A minibinder for a Bacillota SPRY domain, one design at a time

The starting design is a helical minibinder of 93 residues, modelled against a SPRY domain containing protein from Bacillota. All structures and binding effects described here are computed predictions, not measurements.

Target sequence, possibly one domain of the protein: MRILNQDNNIAVRNVLLMLTMEEAAELKDDLERLLSKKALNDHSHINDLEYEHELTISLYDENNIEEFDERIKKLIIQDE

Starting design: SNNKLSKEDKEKLIELFKELVEAFKKGEKLKMVAIISASYRVIKNPIRAGNEKFIELFNALQEFKDAITLYASSEEEALKKLEKVRKKVEKVV

Predicted starting complex, target first:
Amino acid sequence: MRILNQDNNIAVRNVLLMLTMEEAAELKDDLERLLSKKALNDHSHINDLEYEHELTISLYDENNIEEFDERIKKLIIQDE
Amino acid sequence: SNNKLSKEDKEKLIELFKELVEAFKKGEKLKMVAIISASYRVIKNPIRAGNEKFIELFNALQEFKDAITLYASSEEEALKKLEKVRKKVEKVV
Repeated sequence: MRILNQDNNIAVRNVLLMLTMEEAAELKDDLERLLSKKALNDHSHINDLEYEHELTISLYDENNIEEFDERIKKLIIQDE
Repeated sequence: SNNKLSKEDKEKLIELFKELVEAFKKGEKLKMVAIISASYRVIKNPIRAGNEKFIELFNALQEFKDAITLYASSEEEALKKLEKVRKKVEKVV
């Protein structure tokens, strides 16, 4: 697992996610889609009702990171 | 209203897109992310109302964001996605 704060490009070790029931249901549906498609390094986005927050959930394979941006490669390899 | 932008919000969206183009030219990725987030907030009500043109704009912004943040995209690929954003902005202003 890797966590990136996209407001400042800083790697995060600890995060607290507070989801409404509706947001949790959307996340569940997105995770089911990602797992069922078996697409390498696929992703989804979740926005809140006011579009003040966005959560991006991406699959990654440690042995297949070439399609990711250099910042994301550094995050995966170094946890930085 | 719920299905269209006010005149003020149209002007704000046009301004945000111009800023996005300038940030792209300068390679300012964090600024581009912030401008995209602000653009979502401008168009949130028509998106929630199910307006297809605004949903397409939202998707184009998200594809552009992914191209400059998540994936190894060439400048040409990212510019193509930014051009798609421009076309979708034009359909809602």

The binder sits on the target's strands and loops, mainly using two helices. Helix 2 runs from the target's Asn8, Asn9 and Asp69 to its loop at Leu49 to Glu52. Helix 3 crosses the target's His43, His45 and Asn47, then continues into a loop beside target Glu67 and Phe68. Substitutions always refer to the binder. Each design is compared with the working design, the best so far, which is initially the starting design.

1. Q: Binder Tyr71, in the loop after helix 3, rests against target His43, Glu67 and Phe68 and hydrogen bonds to His43 and the Asn41 backbone. What does Y71L do? A: The design ranks about the same, and the substitution is not kept. Leucine only grazes target Glu67, Phe68 and Asp69, while binder Ala72 settles against Glu67. The tyrosine's hydrogen bonds appear dispensable here.

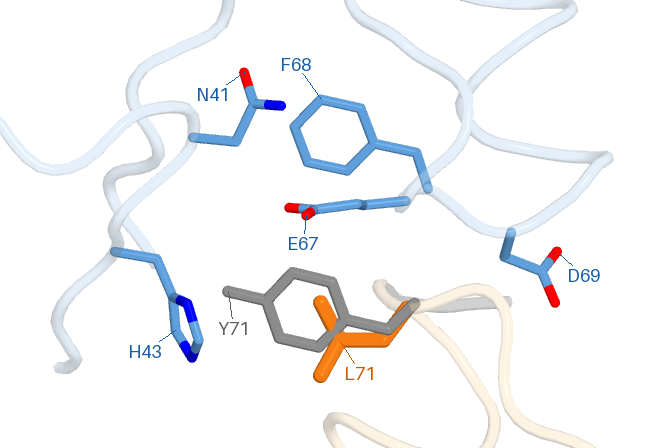
Y71L near target Asn41, His43, Glu67 and Phe68, with the old side chain gray, the new one orange and target residues blue. Here and below, any dashes link polar atoms that lie close in one sampled model; the description keeps to bonds found in a majority of the models.

2. Q: Binder Thr69, on helix 3, brushes target Gln6, Asp69 and Ile72, while Tyr71 leans on target His43, Glu67 and Phe68. How does T69F+Y71L fare? A: It brings a large predicted loss, and the binder cannot be placed reliably. Since Y71L alone is neutral, suspicion falls on the phenylalanine, which may be too bulky for this spot, at least alongside Leu71.

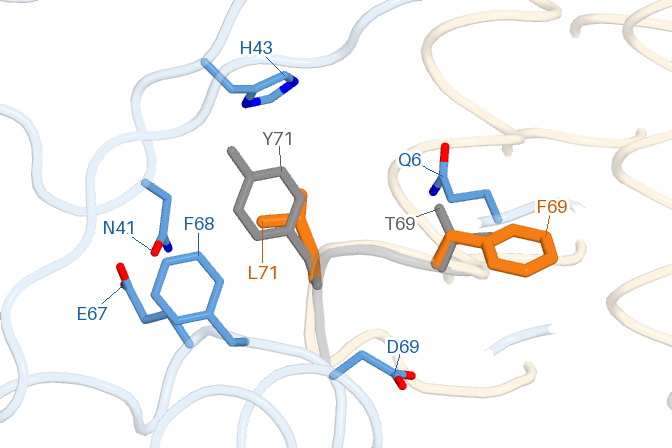
T69F+Y71L with target Gln6, His43, Glu67, Phe68 and Asp69.

3. Q: Binder Arg41, on helix 2, touches target Tyr51 and forms a salt bridge with Glu52. Binder Leu70, on helix 3, nestles against target His43, Phe68 and Ile72, and its backbone hydrogen bonds to that of Asp69. What follows from R41H+L70V? A: This design ranks lower. Histidine makes a hydrogen bond to Glu52 in place of the salt bridge. Valine keeps the backbone bond and Phe68 but falls short of His43 and Ile72. Either substitution could be responsible.

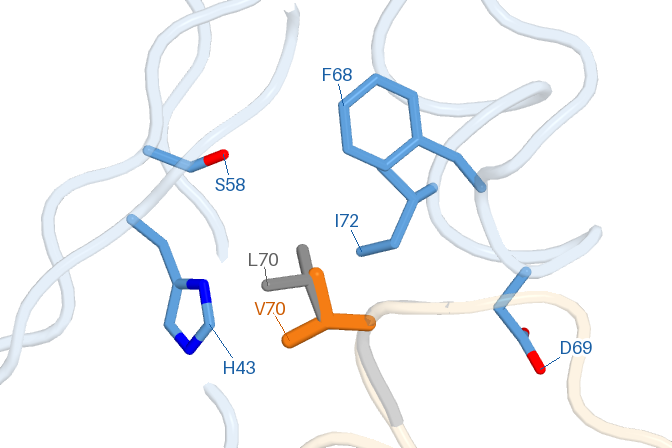
L70V among target His43, Phe68, Asp69 and Ile72.

4. Q: Binder Gln62, on helix 3, lies against target His45. What happens with Q62R? A: The result is a predicted gain, and this becomes the working design. Arginine keeps the contact and adds a hydrogen bond to His45. Its long, positively charged side chain plausibly suits a polar patch with acidic target Glu54 nearby.

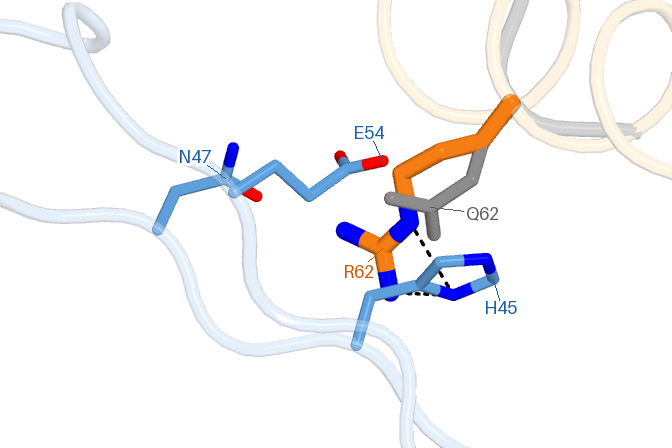
Q62R with target His45, Asn47 and Glu54.

5. Q: Binder Arg62 now bonds to target His45, and Leu70 contacts target His43 and Phe68. Where does R62N+L70H rank? A: It ranks far lower, with no dependable binding arrangement to inspect. Shortening the arginine and putting a polar ring in place of leucine could each hurt, and their effects cannot be separated.

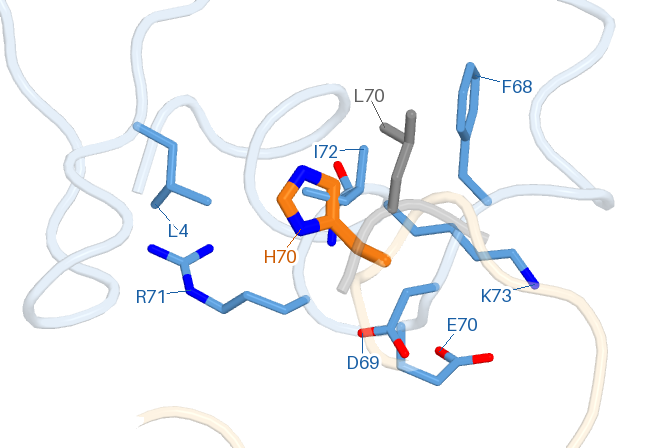
L70H, overlaid on the earlier design's pose, near target Phe68, Asp69, Arg71 and Ile72.

6. Q: Binder Ser37, on helix 2, skims target Tyr51, and Leu70 meets target His43 and Phe68. What comes of S37M+L70M? A: There is no clear predicted change, so neither is kept. Met37 reaches target His53 and Glu54, and Met70 touches His43 and Thr56. Hydrogen bonds from binder Arg62 to His45 and from Tyr71 to Asn41 disappear. Flexible, nonpolar methionine may be a fair substitute for leucine, though gains and losses could be cancelling.

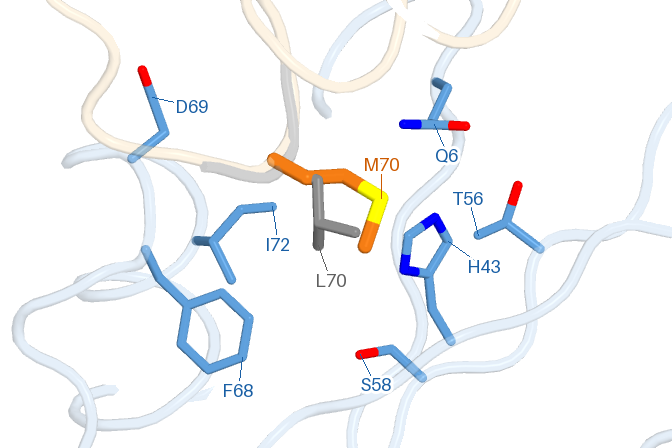
L70M with target His43, Thr56, Phe68 and Asp69.

7. Q: Binder Ala78, on helix 4, has no lasting contact with the target. What is the effect of A78K? A: The ranking holds level, and the working design stands. Lysine also stays clear of the target. Binder Arg62 loses its hydrogen bond to target His45, suggesting that this particular bond is not the whole of arginine's advantage.

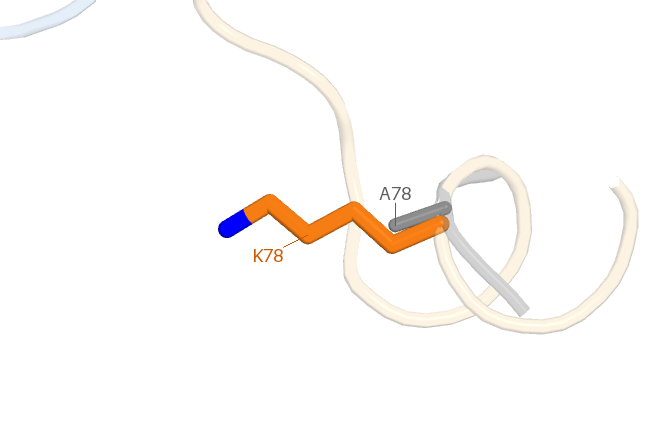
A78K, with no target residue close enough to be drawn.

8. Q: Binder Lys44, on helix 2, lies along target Glu50 and Tyr51 and forms a salt bridge with Glu50. How does K44I do? A: A large predicted loss follows. Isoleucine retains only Tyr51, while binder Arg48 loses touch with Tyr51 and Phe58 with target Asn47. Lysine probably fits because its carbon chain can flank the ring while its charged tip pairs with the glutamate.

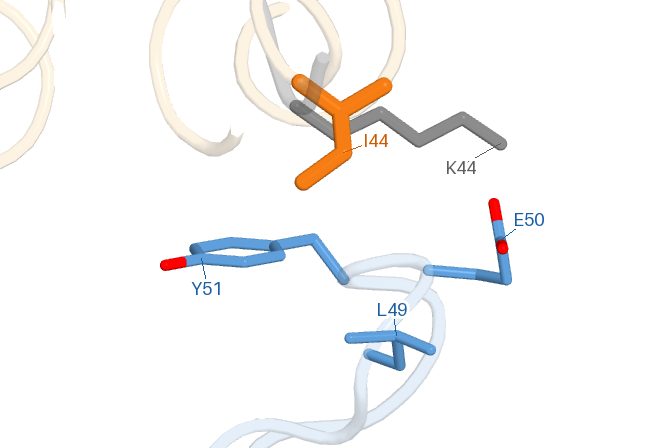
K44I beside target Leu49, Glu50 and Tyr51.

9. Q: With binder Leu70 tucked against target His43 and Phe68, what does L70T do? A: The design ranks far lower. Threonine keeps Phe68 and the backbone bond to target Asp69 but loses His43, and binder Arg62 gains a hydrogen bond to target Asn47. A short, polar side chain seems a poor way to cover these rings.

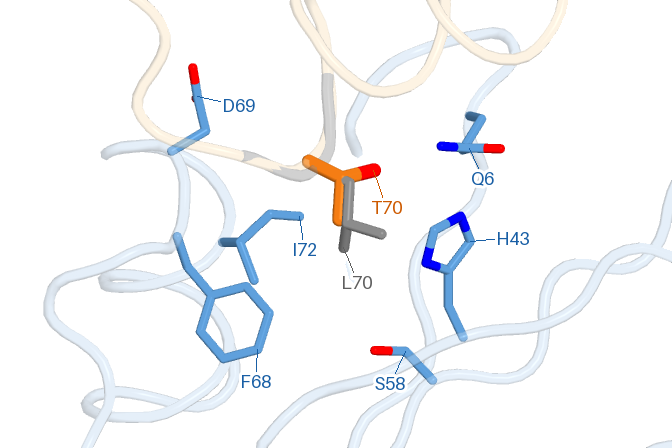
L70T near target His43, Phe68, Asp69 and Ile72.

10. Q: Binder Leu30, on helix 2, rests on target Asn8 and Asn9, and Leu70 on target His43 and Phe68. How does L30M+L70I compare? A: It gives a predicted loss. Both new side chains keep the same partners, so the contacts do not explain it. Isoleucine branches next to the backbone and may fit the helix less well, but Met30 could also contribute.

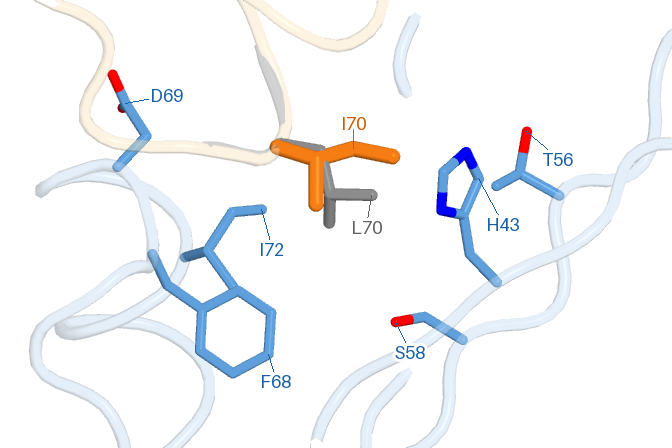
L70I with target His43, Phe68, Asp69 and Ile72.

11. Q: Binder Asp66, on helix 3, hydrogen bonds to target His43 and His45, and Leu70 adjoins His43 and Phe68. What about D66E+L70H? A: The pair ranks lower. Glutamate keeps the bonds to the target histidines, and His70 keeps leucine's partners while bonding to target Ser58. Binder Arg62 trades its His45 bond for links to target Asn47 and Glu54. The cost may lie in burying a polar ring or in lengthening the acid.

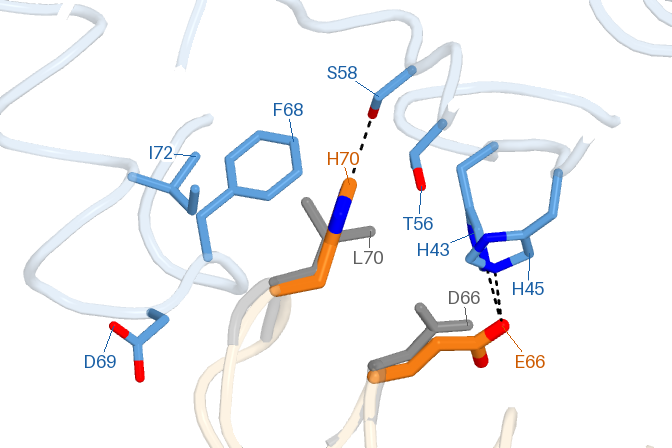
D66E+L70H with target His43, His45, Ser58 and Phe68.

12. Q: Binder Leu30 touches target Asn8 and Asn9, and Arg62 bonds to target His45. What results from L30F+R62Q? A: The predicted loss is large. Phe30 only skims target Asp7 and Asn8, while Gln62 stays against His45 and hydrogen bonds to Glu54 instead. Undoing Q62R probably explains part of the drop, and a poorly seated phenylalanine may add to it.

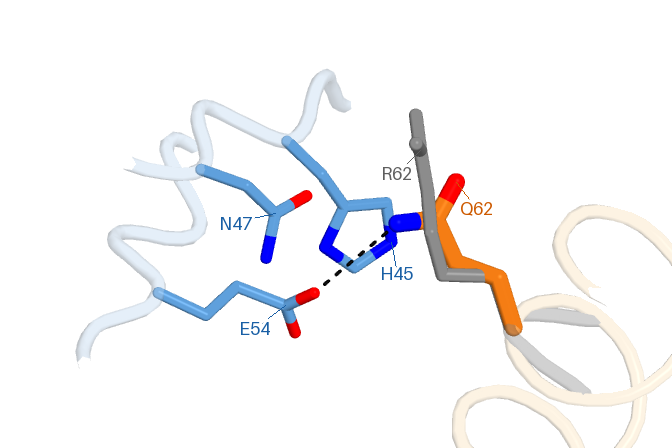
R62Q near target His45, Asn47 and Glu54.

13. Q: Binder Arg41 contacts target Glu52 and pairs with its charge. What does R41L do? A: The design ranks about level and is not adopted. Leucine still touches Glu52, binder Arg62 gains contacts with target Asn47 and Glu54, and binder Tyr40 leaves target Tyr51. This salt bridge apparently matters much less than the one from Lys44.

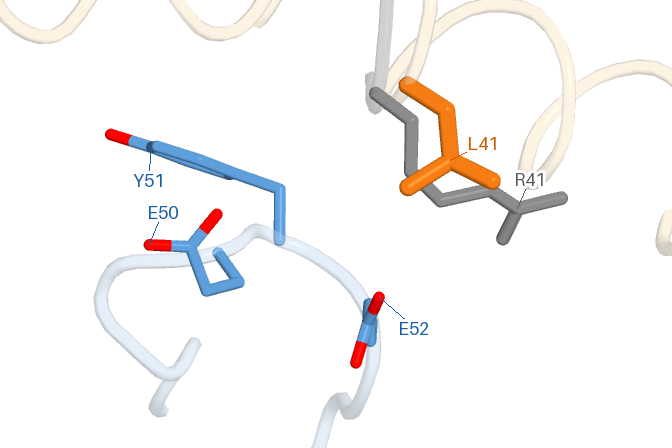
R41L with target Glu50, Tyr51 and Glu52.

14. Q: Binder Ser37 lightly meets target Tyr51, and Asp66 bonds to target His43 and His45. How does S37L+D66A turn out? A: It ranks lower. Leu37 is just as peripheral as serine, and Ala66 touches His43 but cannot bond to the histidines. Binder Tyr40 and Arg62 form new links to target Glu54, and Arg62 to Asn47. Losing the aspartate's bonds is the likelier cause, although it is not tested alone.

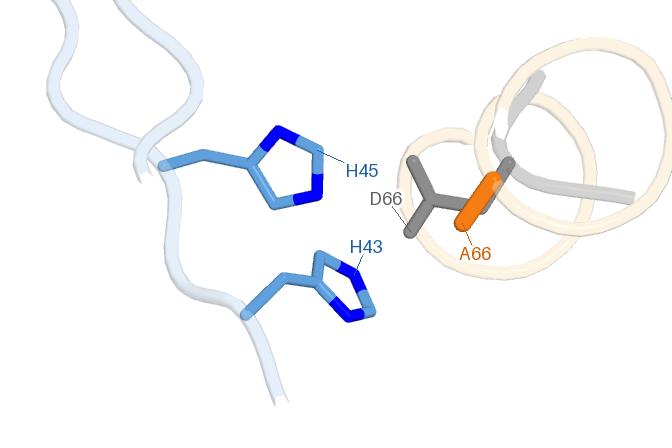
D66A beside target His43 and His45.

15. Q: Binder Phe58, on helix 3, contacts target Asn47 and Tyr51, while Lys88, on helix 4, makes no regular target contact. What does F58L+K88E bring? A: A predicted gain makes this the working design, with Q62R retained. Leu58 keeps only Tyr51, and Glu88 stays off the interface. Binder Tyr40 now touches and hydrogen bonds to target Glu54, Arg62 moves its bond from His45 to Asn47, and Arg48 leaves Tyr51. The smaller leucine may let its neighbors settle, but an indirect effect of Glu88 is also possible.

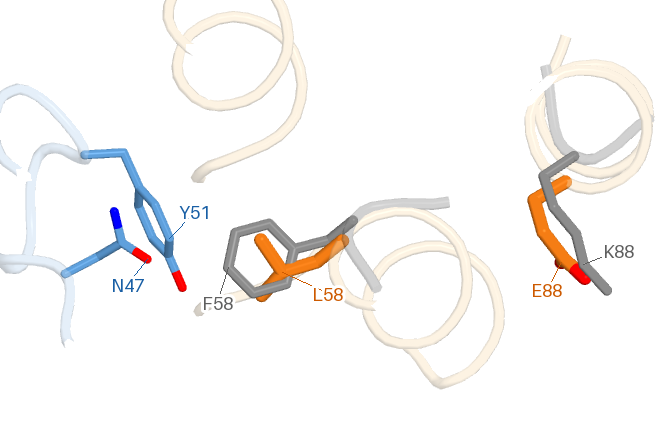
F58L+K88E, with target Asn47 and Tyr51 drawn.

16. Q: In this working design, binder Leu70 contacts target His43, Phe68 and Ile72. What does L70V do by itself? A: The design ranks lower. Valine keeps Phe68 and the backbone bond to target Asp69 but misses His43 and Ile72, as in design 3. Being nonpolar is apparently not enough, and leucine's reach and shape seem to count too.

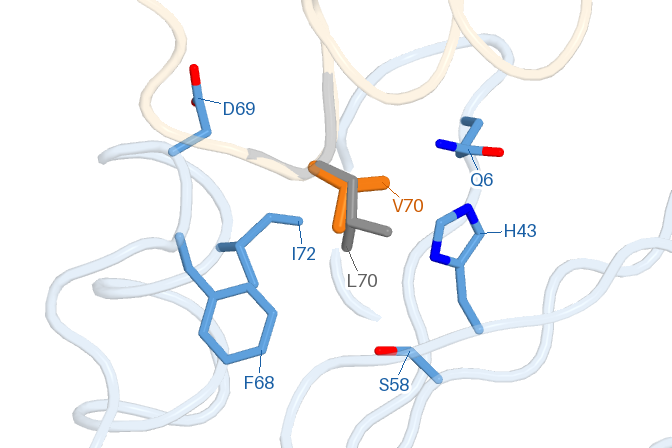
L70V with target His43, Phe68, Asp69 and Ile72.

17. Q: Binder Tyr40, on helix 2, lies against target Tyr51 and Glu54 and hydrogen bonds to Glu54. What is the outcome of Y40K? A: The prediction is essentially unchanged, so tyrosine stays. Lysine still touches Tyr51 and forms a salt bridge with Glu54, plausibly doing the same job with different chemistry.

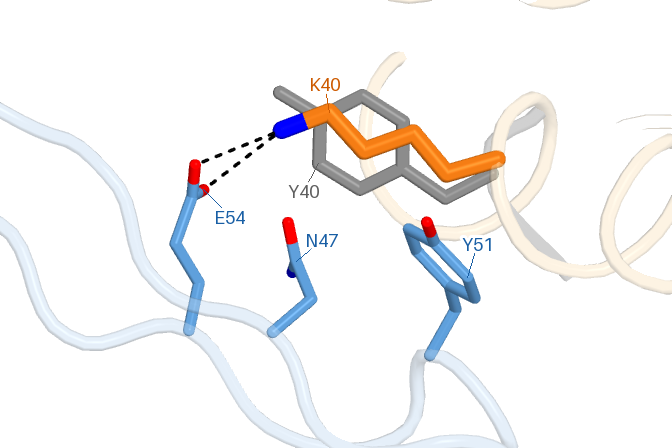
Y40K near target Asn47, Tyr51 and Glu54.

The best design overall is design 15, carrying F58L+Q62R+K88E. It ranks far higher than the starting design, and its interface is predicted with confidence.

Final design: SNNKLSKEDKEKLIELFKELVEAFKKGEKLKMVAIISASYRVIKNPIRAGNEKFIELLNALREFKDAITLYASSEEEALKKLEKVRKEVEKVV

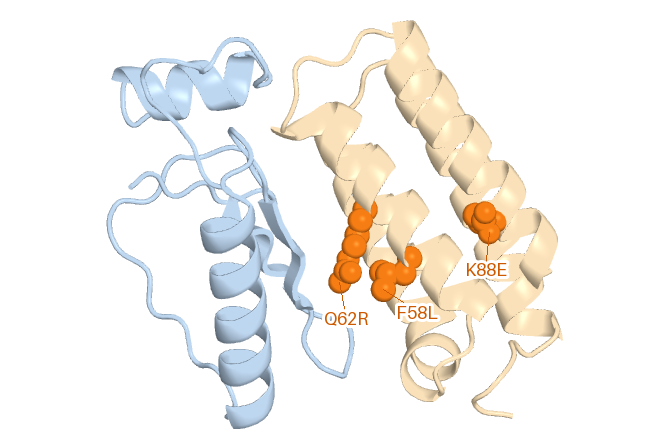
The whole final complex, with the target pale blue, the binder pale orange and the side chains that differ from the start as orange spheres.

What does this target want from a binder? On helix 2, the predictions favor Lys44, whose long, positively charged side chain serves both target Glu50 and Tyr51. On helix 3, they favor arginine over glutamine at 62, near target His45 and Asn47, and probably a hydrogen-bonding acid at 66 for target His43 and His45. At 70 they favor leucine against target His43, Phe68 and Ile72, with methionine tolerated alongside Met37. Leu58 against target Tyr51 is favored in combination with Glu88. Binder positions 40, 41, 71 and 78 each accept the replacement tried alone, without a predicted gain.

The predictions argue against isoleucine in place of Lys44, and against short side chains such as valine or threonine at 70. With less certainty, since these come only in pairs, they also discourage histidine or isoleucine at 70, alanine at 66, asparagine at 62, and phenylalanine at 30 or 69.